How do you get a grip on a protein surface crowded with charges? Our site, on 2-amino-4-hydroxy-6-hydroxymethyldihydropteridine diphosphokinase from Thermaceae, mixed arginines, acids and histidines with scattered nonpolar side chains. Charged groups are comfortable in water, so any binder that covered them had to repay the cost of displacing it.

The target sequence was: MHRYAIALGSNLGDRLAYLRQGLALLLQRTDAFELCSSQVYDTDPVGGPEGQNTYLNAAVTFKSRLEPPVLLEHLLAIERQAGRKRHRPNEPRTLDLDLLLCDALRLQTPALTLPHPRMHLRAFVLVPLAEIAPDWVVPGLEQSVGALQARLGTAGVRPTGLRL

We began with this nanobody: QVQLVESGGGMVQPGGSLRLSCAASGFTFKLFAMSWVRRAPGKGPEWVSTIGGLLGITYYADSVKGRFTISRDNAKNTLYLQMNSLKPEDTALYYCAREAYYSDRDSPYDHWGQGTQVTVSS

The two are predicted to dock like this:
Amino acid sequence: MHRYAIALGSNLGDRLAYLRQGLALLLQRTDAFELCSSQVYDTDPVGGPEGQNTYLNAAVTFKSRLEPPVLLEHLLAIERQAGRKRHRPNEPRTLDLDLLLCDALRLQTPALTLPHPRMHLRAFVLVPLAEIAPDWVVPGLEQSVGALQARLGTAGVRPTGLRL
Amino acid sequence: QVQLVESGGGMVQPGGSLRLSCAASGFTFKLFAMSWVRRAPGKGPEWVSTIGGLLGITYYADSVKGRFTISRDNAKNTLYLQMNSLKPEDTALYYCAREAYYSDRDSPYDHWGQGTQVTVSS
Repeated sequence: MHRYAIALGSNLGDRLAYLRQGLALLLQRTDAFELCSSQVYDTDPVGGPEGQNTYLNAAVTFKSRLEPPVLLEHLLAIERQAGRKRHRPNEPRTLDLDLLLCDALRLQTPALTLPHPRMHLRAFVLVPLAEIAPDWVVPGLEQSVGALQARLGTAGVRPTGLRL
Repeated sequence: QVQLVESGGGMVQPGGSLRLSCAASGFTFKLFAMSWVRRAPGKGPEWVSTIGGLLGITYYADSVKGRFTISRDNAKNTLYLQMNSLKPEDTALYYCAREAYYSDRDSPYDHWGQGTQVTVSS
């Protein structure tokens, strides 16, 4: 039994519908229970041409019996079912699902790194996650999500009040 | 060190078949999703197909659905692409690629093979 944190993102098409589809498929595929979701945030794109759509981002936590490599394969399947294409850097995304945390686990293998190696640099990850799991200590950094989020700030991340 | 070595390319007539192979070494093959990506002359990379490592879930570009079949043998660390009903527009250099898990906005693949040429012409 593991507790997971996942980041969701979309900046192409009906972004909210993609996030909701992603959550529904997550529940269906991963045997998730005790799910908690953040509100949806409107976030500035990082990189890419000026004038591209903003992202909608959210975070979820849940419990599942799946081991991290199996969970990861399901996340990739969900992204592809939502029509995600992997052509070029900074391409707009129908649905991104990023595995952020699993319990207090530290993994550093070529297949999977946990905690997510860049989560501590990303306000569009930390702000939604801190809403629902501020006390979760990020292994290796030995700071809580809330502390990391406070240090990084909220620039480019705006609450919408919408829910998944 | 990660190595991906493609083979099985060649010249065929339209309607023909080829089977591509990719021998993988230097990493735990079964833990990675693997893809075929092709590059036609003068064009950028085009994703063809992906297969998951553990569950073996398969995905295809619309242009190849029903004609191509991706598979893998995790005991032999080998990825395959069976290509049937080949068309002139399938002519390309075909690469075996290891998918990067992190949906980084920069790169979807972290290792590539050298490619194997497929030419479909009368």

Everything said here about structure and binding came from computational predictions, with nothing measured. Residues are numbered sequentially along each chain, not by an antibody scheme. Each variant was built on the best design so far, the incumbent, and compared with it.

Introducing Ser103Asp into the binder's CDR3 raised its predicted affinity. The serine had hydrogen-bonded to target Arg86, whereas the aspartate found no steady partner, so the contacts did not explain the gain. An acid may simply have suited the arginine-rich surroundings. This variant became the incumbent.

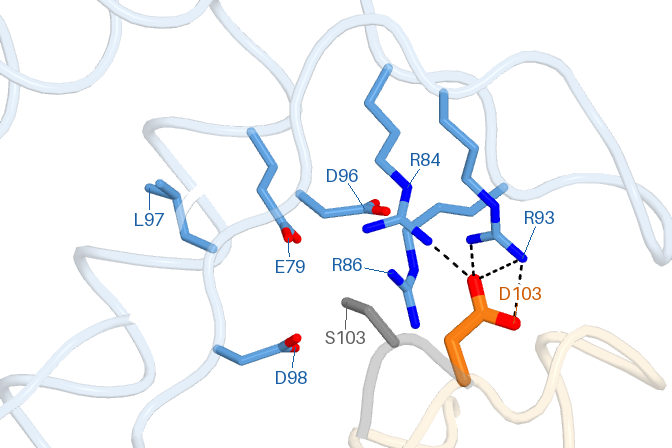
Ser103Asp is shown with the old side chain in gray, the new one in orange, and target residues including Arg84, Arg86 and Arg93 in blue. The close-ups each come from a single predicted structure, whose polar contacts are dashed; the discussion ignores those that don't recur across predictions.

Next we examined Gly53Ser/Tyr101Arg/Pro108Met. Predicted binding was diminished, and no reliable pose emerged. In the incumbent, Gly53 in CDR2 had made a backbone hydrogen bond to target Glu73, while in CDR3, Tyr101 lay against target Leu72, Leu76 and Leu112, and Pro108 against target Arg86. Arginine seemed a poor match for those leucines, but no mutation could be singled out.

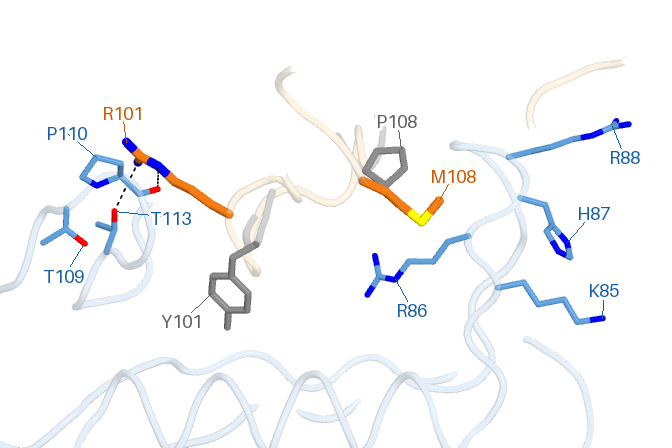
Tyr101Arg and Pro108Met are shown with target Arg86, His87 and Pro110.

Here's what Gly52Tyr/Gly53Tyr/Ile57Met did: it lowered computed affinity sharply, leaving no trustworthy pose. Binder Gly52 and Ile57 had only grazed the target, while Gly53 bonded to its Glu73. Adding both rings may have crowded CDR2 or distorted its backbone.

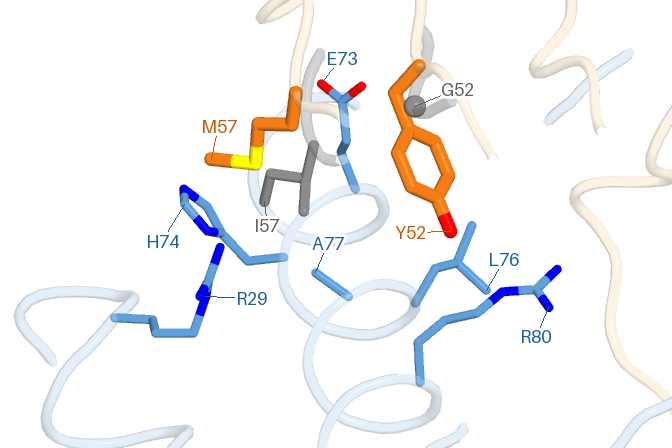
Gly52Tyr and Ile57Met appear with target Arg29, Glu73 and Ala77.

The binder bearing Ser107Gly/Pro108Asp underperformed the incumbent in the prediction. Position 107 lost a faint contact with target Pro89, and position 108 traded packing on target Arg86 for a salt bridge to Arg93. Binder Asp104 also gained a bridge to target Arg122, while binder Tyr101 left target Leu76. The new charge pairs apparently did not cover the losses.

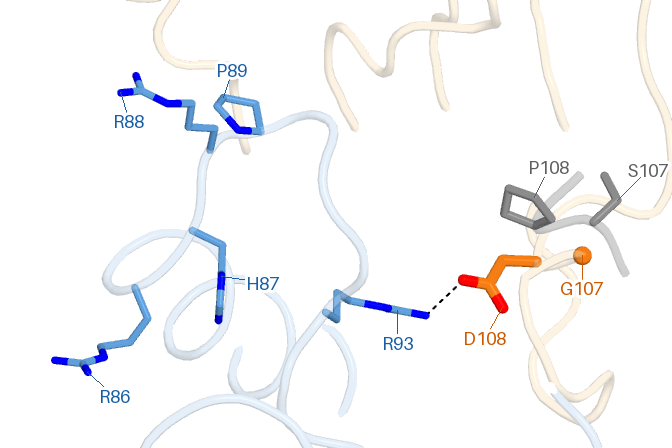
Ser107Gly and Pro108Asp are drawn with target Arg86, Pro89 and Arg93.

The next change was Phe32Tyr/Tyr101Ile/Pro108Gly. The modelled hold on the target was much looser, with no dependable pose. Each original residue had supplied packing: Phe32 in CDR1 on target Pro110 and Ala111, Tyr101 on the target's leucines, and Pro108 on its Arg86. We could not tell which mutation cost most.

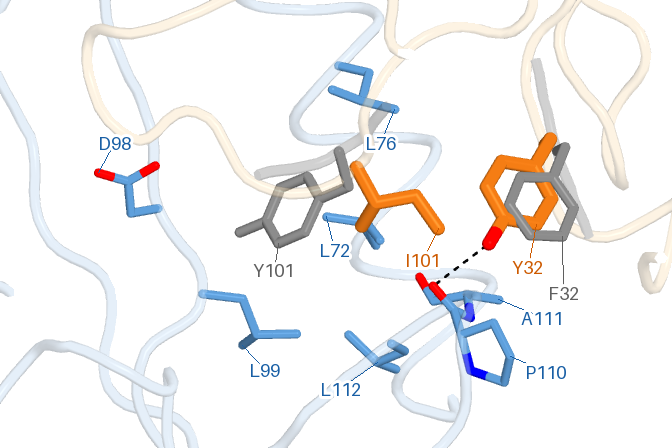
Phe32Tyr and Tyr101Ile are shown with target Leu72, Leu76, Pro110 and Ala111.

What Pro108Glu did to predicted binding was weaken it. Proline had rested against target Arg86, and glutamate made no lasting contact, despite its complementary charge. This single mutation suggested that the ring's packing, or its restraint of the loop, was worth more than an added acid.

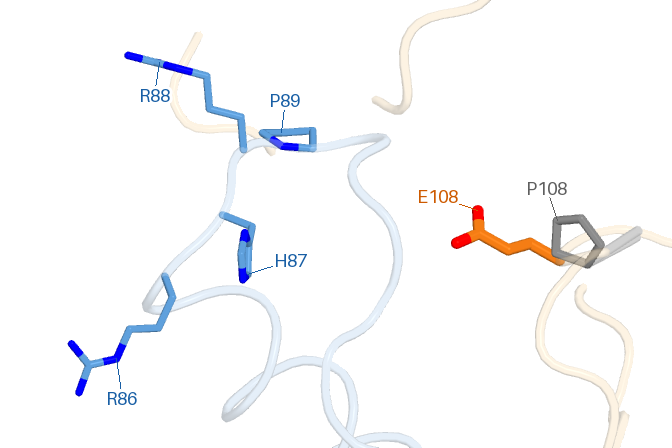
Pro108Glu appears with target Arg86, His87, Arg88 and Pro89.

Introducing Gly53Arg/Leu55Tyr/Ser107Leu greatly lowered predicted affinity, and the binder could not be placed with confidence. Its Gly53 and Leu55 had both offered backbone hydrogen bonds to target Glu73, whereas its Ser107 was peripheral. Larger side chains may have disturbed that cradle around the carboxylate.

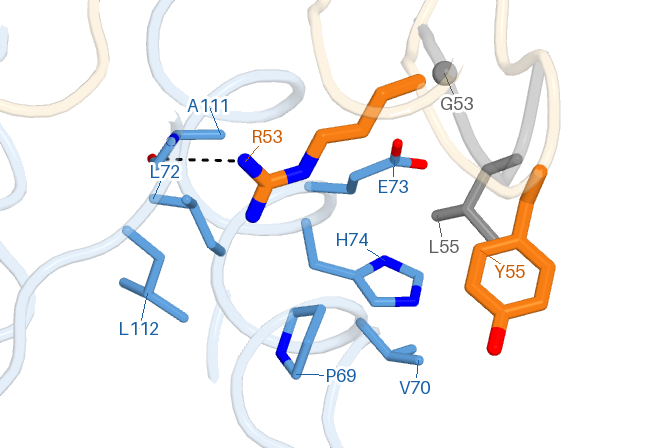
Gly53Arg and Leu55Tyr are drawn with target Val70, Glu73 and His74.

Then we examined Leu31Glu/Ser107Gly. Computed binding was essentially unaffected, and the incumbent stayed. Position 31 in CDR1 went from packing on target Ala111 to skimming Thr109 and Ala111, while position 107 still brushed target Pro89. This tolerance hinted that Pro108Asp had been the costly half of the earlier pair.

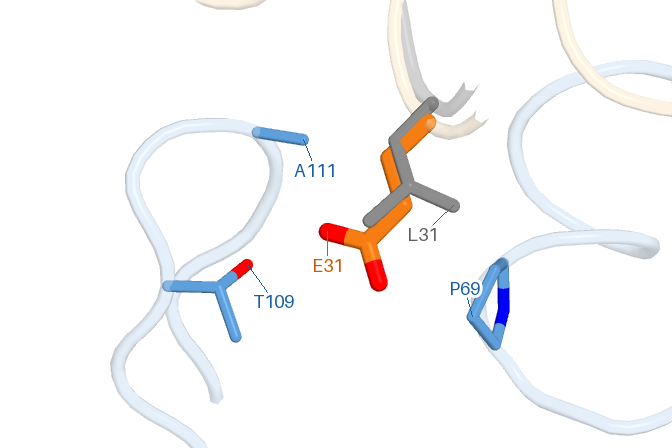
Leu31Glu is shown with target Pro69, Thr109 and Ala111.

Here's what Leu55Asn did: it cut predicted affinity steeply and left no credible pose. Besides its backbone bond, the leucine had packed against target Glu73 and His74. Asparagine is similar in size but polar, so nonpolar packing probably helped to seat CDR2 on this helix.

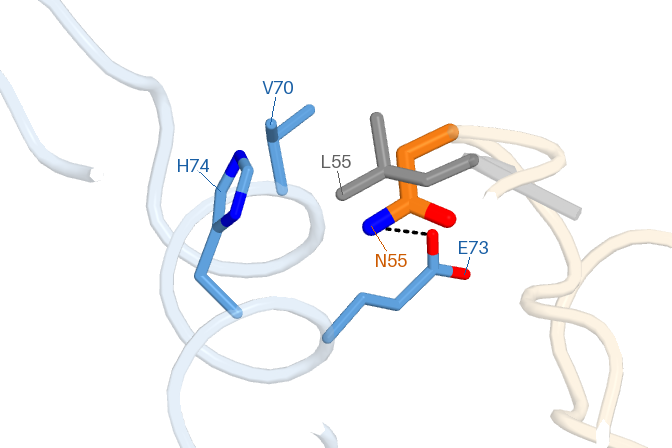
Leu55Asn appears with target Val70, Glu73 and His74.

The binder bearing Leu54Asn/Tyr59Asn/Asp103Tyr was predicted to perform like the incumbent and was not kept. Its Asn54 preserved the leucine's contacts and added a hydrogen bond to the backbone of target Pro69. Its Asn59 stayed against target Arg80 and bonded to the backbone of target Ala77.

Binder Tyr103 settled on target Thr113, His116 and Pro117, taking over the Thr113 contacts from binder Tyr102. A backbone bond to target Glu73 likewise passed from binder Gly53 to Ile57. Much of the change seemed to be a redistribution of contacts.

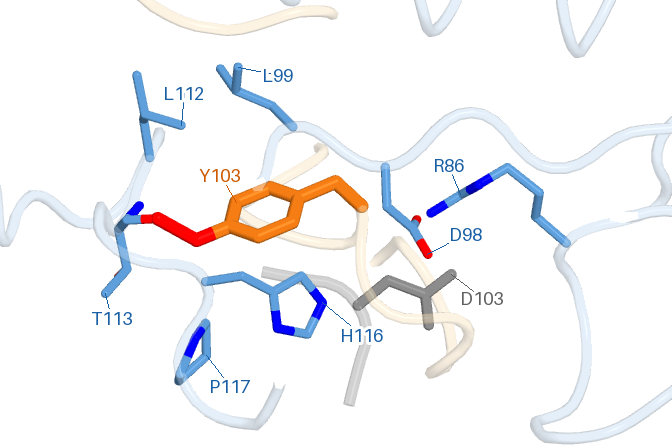
Asp103Tyr is shown with target Thr113, His116 and Pro117, with the old binder laid onto the new pose.

The next change was Tyr101Val/Asp104Trp/Pro108Asn. The predicted hold was far looser, and the pose was uncertain. These mutations removed the ring that lay on the target's leucines, the acid that paired with its Arg118 and the proline against its Arg86. Any of those losses could have contributed.

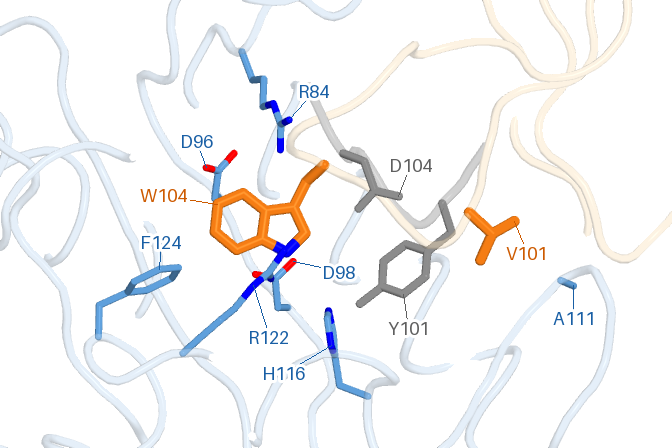
Asp104Trp and Tyr101Val are laid onto the earlier design's pose, with target Asp98, His116 and Arg122.

What Ser107Phe did to modelled binding was weaken it. Serine had brushed target Pro89, and the ring merely brushed target His87 and Arg88, although binder Asp104 gained a salt bridge to target Arg122. The contacts gave no clear cause. Perhaps the large nonpolar group found nowhere to bury itself.

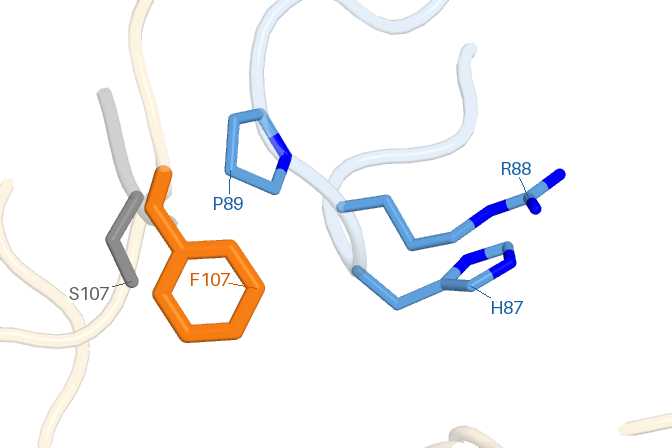
Ser107Phe is drawn with target His87, Arg88 and Pro89.

Introducing Leu31Glu/Gly52Phe/Arg105Tyr raised predicted affinity, and all three mutations passed into the new incumbent. Where glycine had hardly reached target Glu73, binder Phe52 lay across the target helix at Glu73, Leu76 and Ala77. Binder Leu54 gained packing on that glutamate, while binder Gly56 lost its backbone bond to it.

The binder's Glu31 made only glancing contacts, and its Tyr105 lost the arginine's light touch on target Pro89 and Asn90. Filling space beside the helix was the likeliest benefit, though this variant did not isolate it.

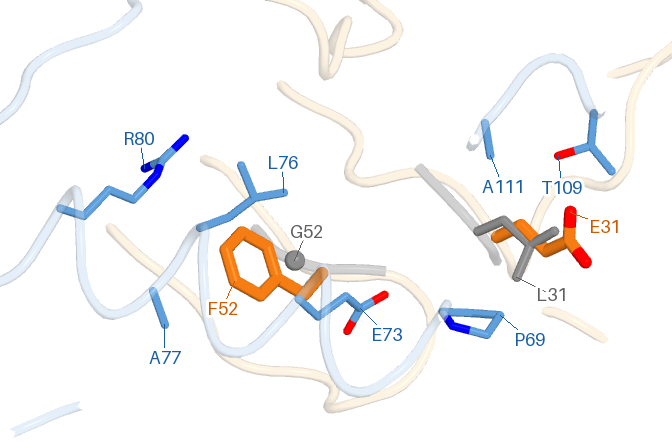
Gly52Phe and Leu31Glu appear with target Glu73, Leu76, Ala77 and Ala111.

We then examined Phe52Gly/Pro108Glu. Predicted binding was greatly diminished. The ring's packing on the helix vanished, although binder Glu108 still lay against target Arg86. Gains elsewhere, including binder Gly56 bonding to target Glu73 and binder Asp103 pairing with target Arg122, did not compensate. Pro108Glu alone had cost less in the previous incumbent, which supported a contribution from Phe52.

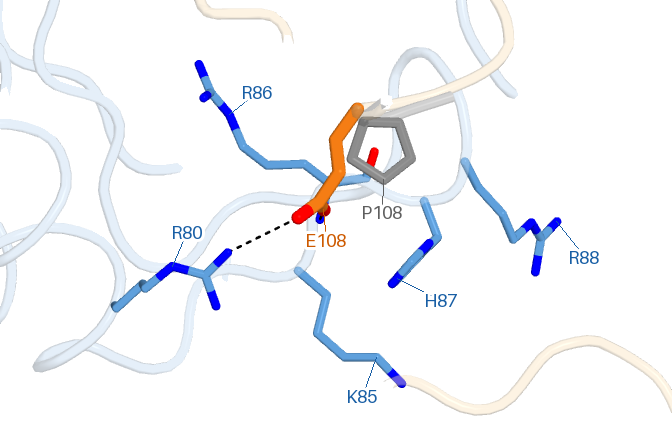
Pro108Glu is shown with target Arg80, Arg86 and His87.

Here's what Leu55Lys/Tyr109Asn did: it lowered expected affinity severely, with no convincing pose. Binder Tyr109 had scarcely met target His87, whereas binder Leu55 had packed on target Glu73 and His74. Given the result with asparagine, replacing that leucine with a charge was the stronger suspect.

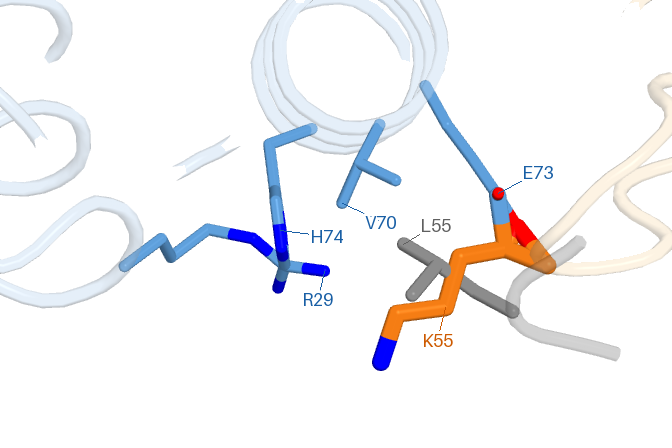
Leu55Lys is drawn with target Arg29, Glu73 and His74.

The binder bearing Leu55Phe/Ile57Val fell far below the incumbent in the prediction and could not be reliably positioned. Its Ile57 had only skirted target Arg29 and Ala77. Both replacements were nonpolar, so position 55 may have needed leucine's shape as well, though the valine could have shared the blame.

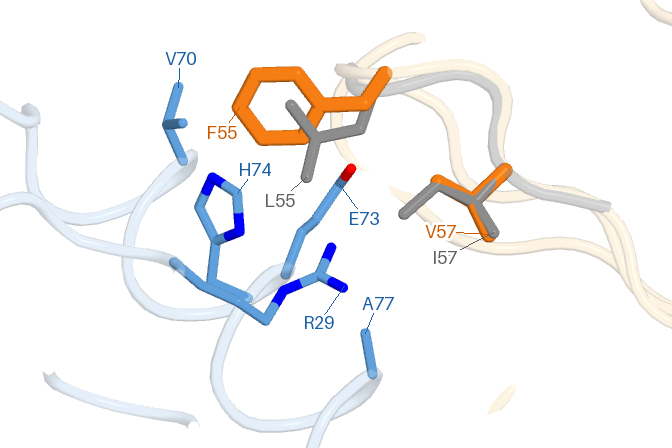
Leu55Phe and Ile57Val are laid onto the earlier design's pose, with target Glu73, His74 and Ala77.

The next change was Tyr101Pro/Tyr102Lys. The predicted hold was tighter, and this variant became the incumbent. Binder Tyr101 had packed on target Leu72 and Leu76 and made a backbone bond to Arg86, while proline only grazed the target. Binder Tyr102 had lain along target Thr113, His116 and Pro117. In a shifted pose, the lysine instead formed salt bridges with target Glu79, Asp96 and Asp98 and hydrogen-bonded to the backbone of target Leu97.

Binder Asp103 also gained a hydrogen bond to target His116 and a salt bridge to target Arg118. Placing an ammonium group among clustered acids plausibly outweighed both the lost packing and repulsion from nearby target Arg84. Proline may have helped to shape the loop, but neither mutation was tested alone.

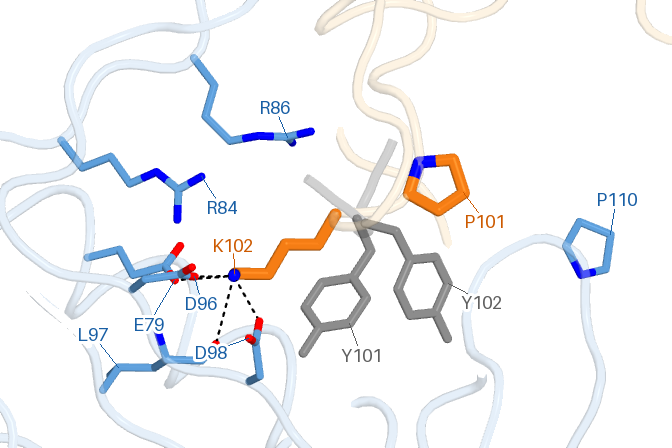
Tyr101Pro and Tyr102Lys appear with target Glu79, Arg84, Asp96 and Asp98.

That design was the best overall and was predicted to bind far better than the start, with a confidently modelled interface. It carried Leu31Glu/Gly52Phe/Tyr101Pro/Tyr102Lys/Ser103Asp/Arg105Tyr.

Its sequence was: QVQLVESGGGMVQPGGSLRLSCAASGFTFKEFAMSWVRRAPGKGPEWVSTIFGLLGITYYADSVKGRFTISRDNAKNTLYLQMNSLKPEDTALYYCAREAPKDDYDSPYDHWGQGTQVTVSS

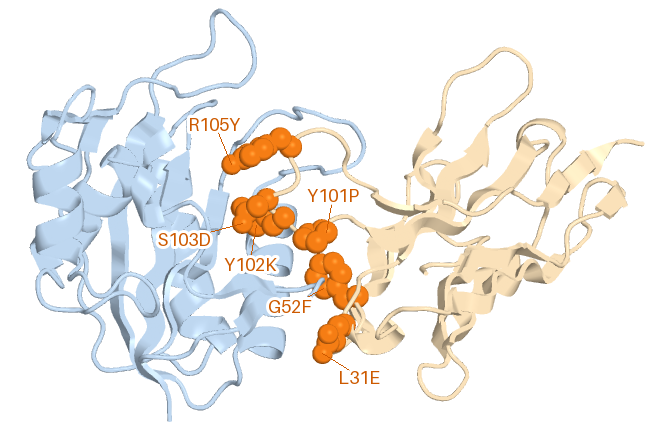
The whole final complex shows the target in pale blue, the binder in pale orange and the side chains that differ from the start as orange spheres.

So what did this target want? In CDR2, the predictions favored phenylalanine at 52 against the helix, leucine at 55, and a backbone at 53 to 55 that could hydrogen-bond to target Glu73, with glycine kept at 53. In CDR3, they favored proline at 101 together with a lysine at 102 reaching the target's acid cluster, aspartate at 103 near target Arg118, and proline at 108 against the arginine-rich loop. Binder Phe32 supplied further packing, and binder Glu99 paired with target Arg80 and Arg86.

The predictions argued against replacing the binder's Leu55 or Pro108, against bulk at 107 and, from combined mutations only, against enlarging Gly53. They also discouraged adding an acid merely because an arginine was near, when the price was a side chain that already packed well.